Student: The target is peptide deformylase from Acidobacteriota.

Target sequence: MAVRTVITWGDPRLKVNSADVGEWTPELEQLVEDLFETALAEEGLGIAAPQVGINLNLAVVDLSCGEDPARKTVLINPEIVLTEGSQTGPEGCLSVPGIHEVLERPRKVRVKNRRRDGSWEELEGEDLLARAYCHEIDHLRGRLFVEYFGPVKRQLIQRKYQKNRR

Starting minibinder: REEEYAGLPAEEQIRRMDRVTAAYLRRFPRGESRPYVEFSYHRLRRMLQQGKDDARRAGLFIALMESALETGRDADPDALLPIIR

Co-folded model of the target and the binder:
């Protein structure tokens, strides 16, 4: 179990449409464990494999921050199949450090998700969980949350981001 | 007061956070900010237990929860933005 290096805005691997997960392997199980550990260490509610430089359709979400094993979710080849309503609330991203912005998302989502054994399940998320699922699935499609803003606001965000870099 | 809470020892901040979060969840069973409050609580508690310096965000969290309990109005999710990510 290891904390992995999170890649940041500007890295081309964040812009790749990720490949589907095939056969479940011990290496993938280790990656899932590392993703949970990385999210905890980086103080995030979730993280996607592209954010650690691995372009697979794999992500994790845990709104309990390790306190409740039942709330740990592994997204494998996930697809949003239904959205309902809307909400506006704060988002940040481990790959866009120092940037937090208010963003509109569906209030409720239904996600078609693969289990480790290859069977399919449907997950439902509301409120913050819906936001988390949308956020992580965007990463699997090569999208960052800053791309949802218009050109003027995106330029302001980019200037702030460049100012925050070391 | 946010500054007063930020000045507390970490162990006392944790005890206060435990108490106000439990009271918040009882007072606002259908509140829109509940998932943001729960996430903020878990994250801050973990940071403080690991000895990391997060006293300002803990103080802000306690003040926001006490304000919601005092006024009877749910916390604004935007006010939790400095804590969430």
């Amino acid at each position: 179990m290891a904390v992995r290096t999170v890649i940041t805005w500007g890295d081309p691997r964040l812009k790749v449409n990720s490949a589907d997960v095939g056969e479940w392997t011990p290496e993938l199980e280790q990656l899932v464990e590392d993703l949970f550990e990385t999210a905890l260490a980086e103080e995030g509610l979730g993280i996607a494999a592209p954010q650690v430089g691995i372009n697979l359709n794999l992500a994790v979400v845990d709104l309990s921050c390790g306190e409740d094993p039942a709330r740990k979710t592994v997204l494998i080849n996930p697809e949003i199949v239904l959205t309902e309503g809307s909400q506006t609330g704060p988002e940040g991203c481990l790959s866009v450090p120092g940037i937090h912005e208010v963003l509109e998302r569906p209030r409720k989502v239904r996600v078609k998700n693969r289990r480790r054994d290859g069977s399919w399940e449907e997950l439902e998320g509301e409120d913050l969980l819906a936001r988390a699922y949308c956020h992580e699935i965007d990463h699997l499609r090569g999208r960052l949350f800053v791309e949802y803003f218009g050109p003027v606001k995106r330029q302001l965000i980019q200037r702030k981001y460049q100012k925050n870099r070391r | 007061r946010e500054e007063e809470y930020a000045g507390l020892p970490a162990e006392e901040q944790i005890r206060r956070m435990d108490r106000v979060t439990a009271a918040y969840l009882r007072r606002f069973p259908r509140g829109e900010s509940r998932p943001y409050v729960e996430f903020s609580y878990h994250r801050l508690r973990r940071m403080l237990q690991q000895g990391k310096d997060d006293a300002r965000r803990a103080g802000l969290f306690i003040a926001l929860m006490e304000s919601a309990l005092e006024t009877g109005r749910d916390a604004d999710p935007d006010a939790l933005l400095p804590i969430i990510r």

Tutor: All structures and outcomes here come from computation, not from measurement.

Student: The first variant makes the edits E38D and R46W. Binder E38 grazes target R71, and binder R46 rests on target L40. What happens?

Tutor: It ranks about level with the start, which remains the baseline. D38 forms a salt bridge with target R71, W46 stays against L40, and binder H42 and R45 gain polar contacts with target E67. The added contacts bring no clear predicted benefit.

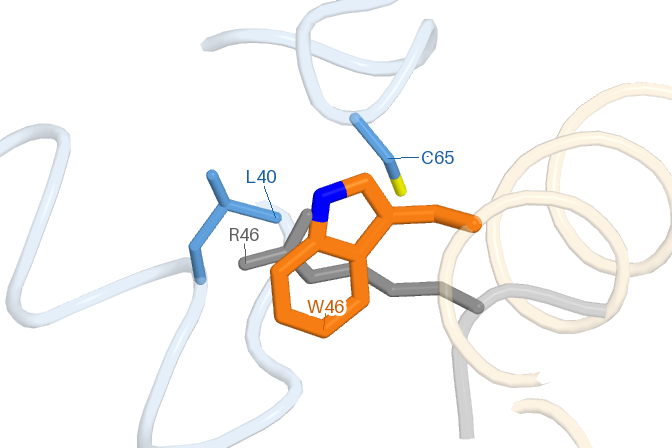
R46W beside target L40 and C65, with the old side chain gray, the new one orange and target residues blue. These views use one predicted model apiece and draw its polar contacts as dashes; only those that persist from model to model count as bonds in the text.

Student: What about R43G with D78E? Binder R43 lies against target E43 and hydrogen-bonds to its backbone, while binder D78 hardly reaches target P90 and V102.

Tutor: The pair is expected to enhance affinity and becomes the baseline. G43 only brushes target E43 and C65, but the longer E78 settles on target V102, and binder I84 gains contacts with target P90 and H100. Less bulk or more reach may improve the fit; neither edit is isolated.

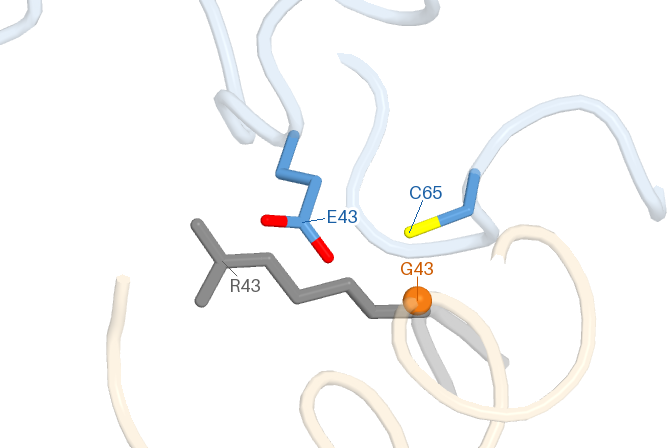
R43G with target E43 and C65.

Student: Binder R85 now touches target E43 and has a backbone hydrogen bond to target H100. How does R85Q fare?

Tutor: The ranking hardly moves, so R85 stays. The glutamine lies against target L94 instead, and binder I84 leaves target P90, perhaps an even trade.

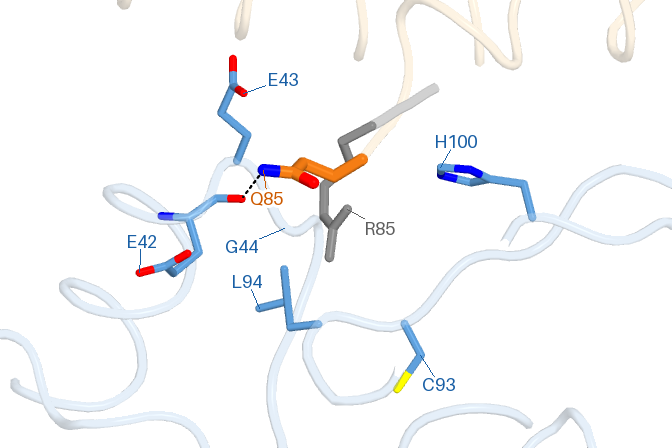
R85Q with target E43, L94 and H100.

Student: And Y36T? Binder Y36 sits against target P90 and L128 and hydrogen-bonds to target R131.

Tutor: That is predicted to be harmful, and Y36 is kept. The model cannot place the threonine reliably, so its contacts are unknown. It is probably too short to replace a ring that covers nonpolar surface while holding out a hydroxyl.

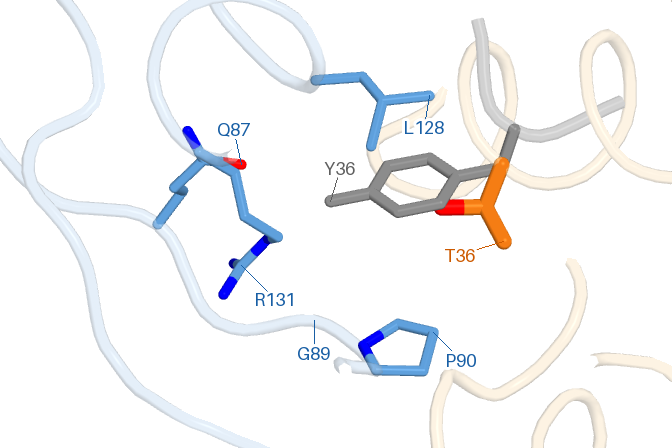
Y36T with target P90, L128 and R131.

Student: Binder M47 leans on target E43. What does M47Y do?

Tutor: It is predicted to be harmless but no improvement, so the baseline stands. Tyrosine keeps that contact and adds a hydrogen bond to E43. Such a bond may do little more than replace one to water.

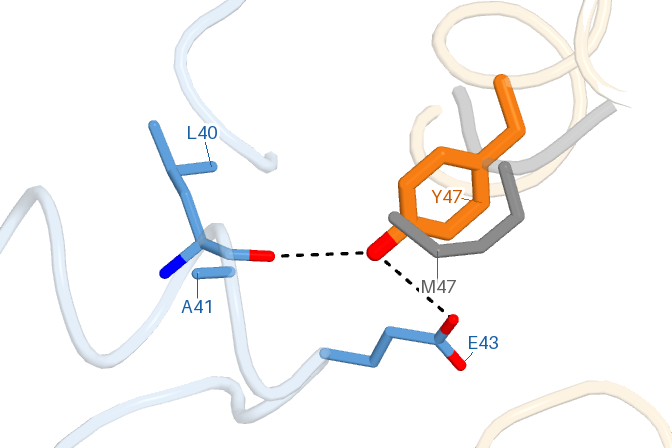
M47Y with target L40, A41 and E43.

Student: Next come E32R, L80F and I84L. Binder E32 forms a salt bridge with target R107, binder L80 has no lasting contact, and binder I84 touches target P90 and H100, with a backbone hydrogen bond to the latter.

Tutor: This variant ranks higher, and all three edits carry forward. R32 loses the salt bridge, F80 skims target P90, and L84 holds only P90. Meanwhile binder E78 hydrogen-bonds to target T88, and binder L81 reaches target E101 and V102. Their helix may sit better, though no single edit can take the credit.

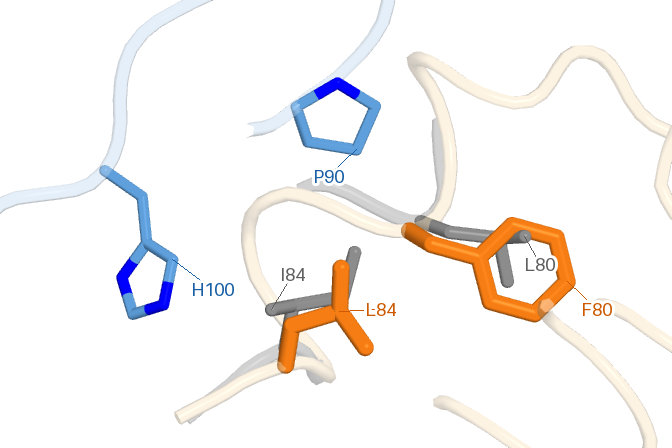
I84L and L80F with target P90 and H100.

Student: How about R32Y with D54N? Binder R32 just reaches target Q87 and R107, and binder D54 is near the like charge of target E43.

Tutor: Predicted affinity is about the same, and neither edit is kept. Y32 hydrogen-bonds to target Q87 and meets target D127, while N54 removes the like charge. Losses may offset this: binder E78 gives up its bond to target T88, and binder R85 shifts its salt bridge from target E43 to E42.

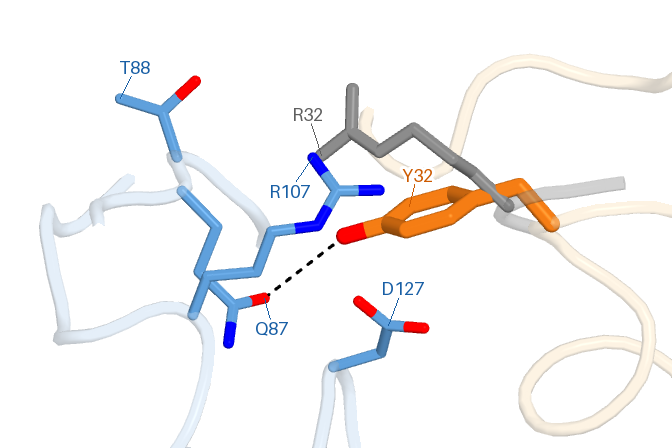
R32Y with target Q87, R107 and D127.

Student: Take F39Y, R57A and L81M. Binder F39 nestles among target G44, L45, L63 and C65. Binder R57 makes a salt bridge with target E43, and binder L81 contacts target P90 and H100 through V102.

Tutor: The variant is less likely to bind, by the model, and is dropped. Y39 keeps its neighbours and hydrogen-bonds to the backbone of target E43 and L45, but A57 loses the salt bridge and M81 loses V102. Those losses, or the cost of burying a hydroxyl, could be responsible.

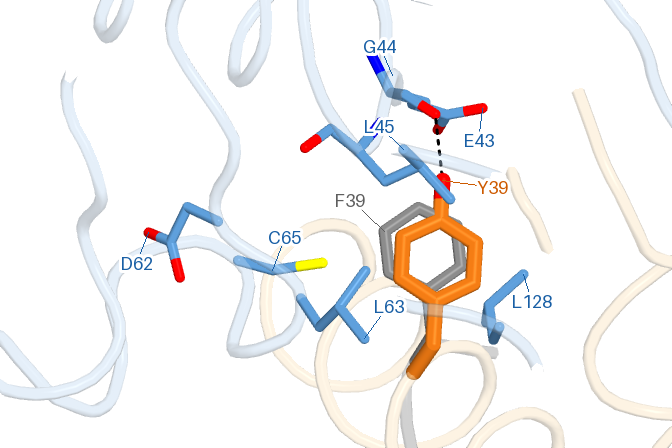
F39Y with target E43, G44, L45, L63 and C65.

Student: Binder H42 lies against target C65 and E67. What comes of H42F?

Tutor: It ranks alongside the baseline, which keeps H42. Phenylalanine covers the same residues plus target S64, suggesting that either flat ring suits this loop.

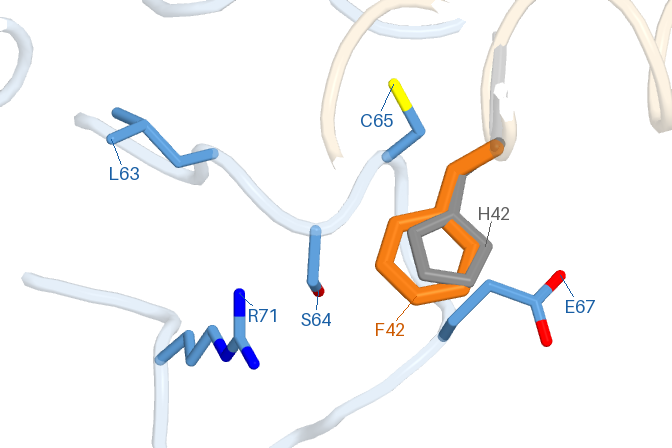
H42F with target S64, C65 and E67.

Student: And P77F with E78L? Binder P77 lightly touches target T88 and P90, while binder E78 hydrogen-bonds to T88 and rests on target V102.

Tutor: Together they are expected to reduce affinity sharply, so both are discarded. F77 meets target T88 and G89. L78 retains V102 but loses the hydrogen bond, and binder L81 slips off target E101 and V102. Replacing proline and a charged residue with greasy ones may shift this helix.

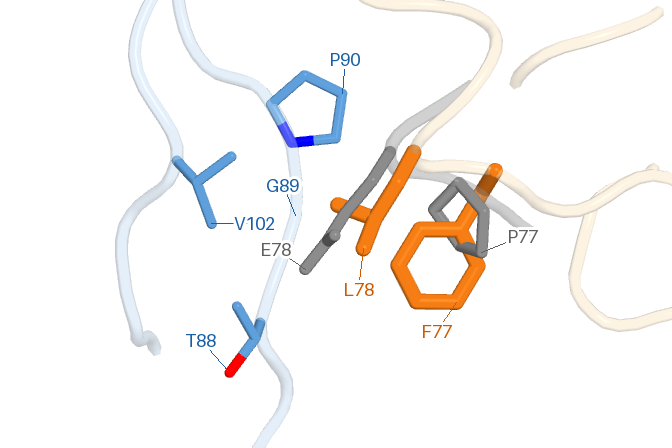
E78L and P77F with target T88, G89, P90 and V102.

Student: Binder R85 has a salt bridge to target E43 and a backbone hydrogen bond to target H100. What if R85E reverses its charge?

Tutor: The model sees little difference, and the baseline is unchanged. E85 gives up both interactions and lies against H100, so that salt bridge seems to count for little.

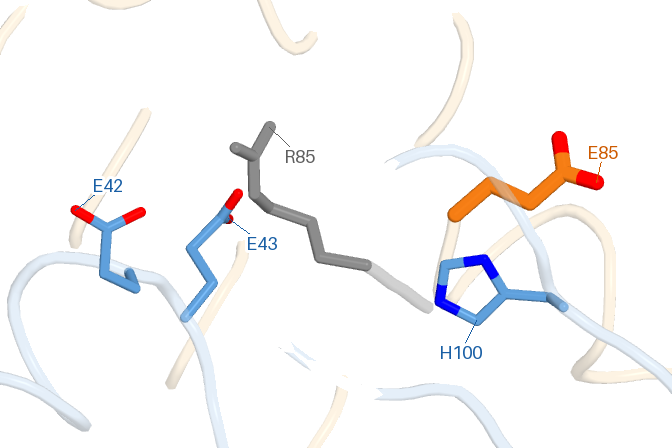
R85E with target E42, E43 and H100.

Student: What about L44Y and F80D? Binder L44 only grazes target E43, as binder F80 does target P90.

Tutor: This variant ranks far lower and is set aside. Neither new residue keeps contact with the target. Binder Y36 and L81 both lose target P90, and L81 also loses target H100. The edits may disturb the binder's own packing, which positions those side chains, but their effects cannot be separated.

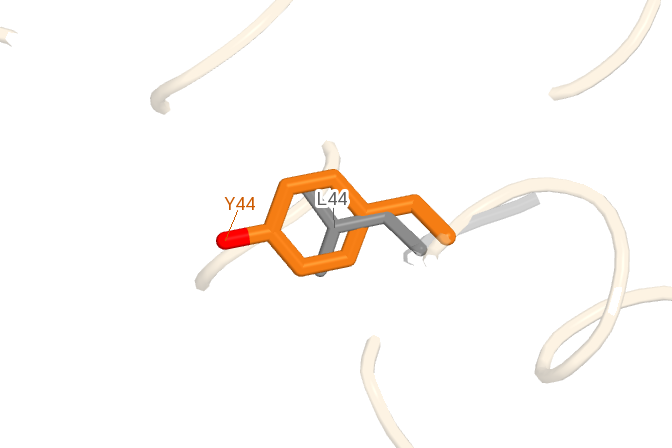
L44Y, with no target residue near enough to draw.

Student: Binder P35 sits on target L128. How does P35G do?

Tutor: It is predicted to be very helpful and joins the baseline. G35 scarcely touches target L63 and L128, but neighbouring binder Y36 gains hydrogen bonds to target R131 and the backbone of target P90. Removing the rigid ring plausibly lets the tyrosine settle in, outweighing contacts lost by binder E78 and L81.

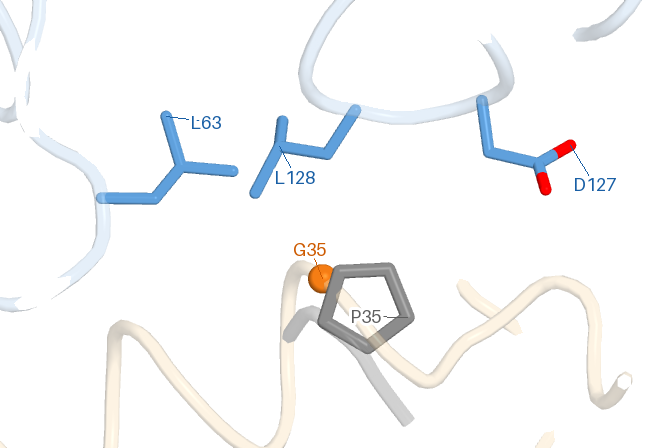
P35G with target L63, D127 and L128.

Student: Binder E78 now just rests on target V102. And E78R?

Tutor: The edit is predicted to be neutral, so E78 remains. Arginine also lies on V102, which suggests that a long side chain of either charge can serve here.

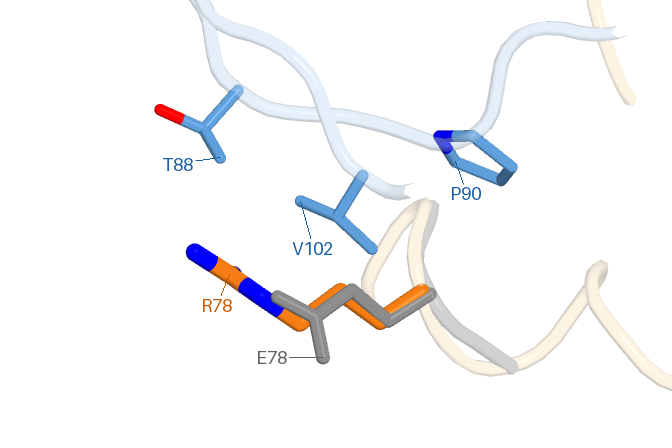
E78R with target T88, P90 and V102.

Student: What of D54A with R85Q? Binder D54 is still near the like charge of target E43, and binder R85 forms a salt bridge with that glutamate.

Tutor: By the model, this variant is more likely to bind, and both edits are kept. A54 has no stable target contact, and Q85 lies against target H100. Relief of repulsion may contribute, but the variant containing D54N made no difference, nor did R85Q alone on an earlier baseline, so the cause is uncertain.

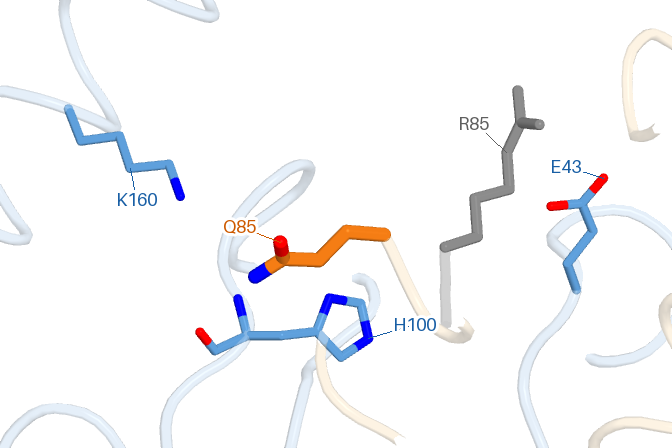
R85Q with target E43, H100 and K160.

Student: Which design is best overall?

Tutor: That one, carrying E32R, P35G, R43G, D54A, D78E, L80F, I84L and R85Q. It ranks far higher than the start, and its interface is predicted with confidence.

Final sequence: REEEYAGLPAEEQIRRMDRVTAAYLRRFPRGRSRGYVEFSYHGLRRMLQQGKDAARRAGLFIALMESALETGRDADPEAFLPILQ

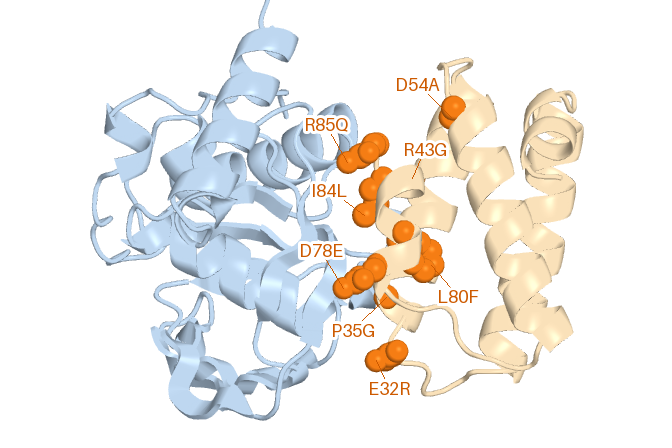
The final complex, with the target pale blue, the binder pale orange and side chains that differ from the start as orange spheres.

Student: So what does this target want from a binder?

Tutor: The predictions favor contacts mainly from two binder helices. One presents rings: Y36 against target P90, L128 and R131; F39 against target G44, L45 and C65; and histidine or phenylalanine at 42 against target S64, C65 and E67. Glycine is favored at binder position 35 and, less certainly, at 43.

The other helix offers a long side chain at 78 to target V102, and leucines at 81 and 84 to target P90 and H100. Binder E38 and R57 add salt bridges to target R71 and E43, respectively, while binder position 85 tolerates either charge or none.

The predictions disfavor shrinking binder Y36 to threonine, and also the combinations L44Y with F80D, P77F with E78L, and F39Y with R57A and L81M. They tend to reward keeping the main side chains well seated more than simply adding hydrogen bonds.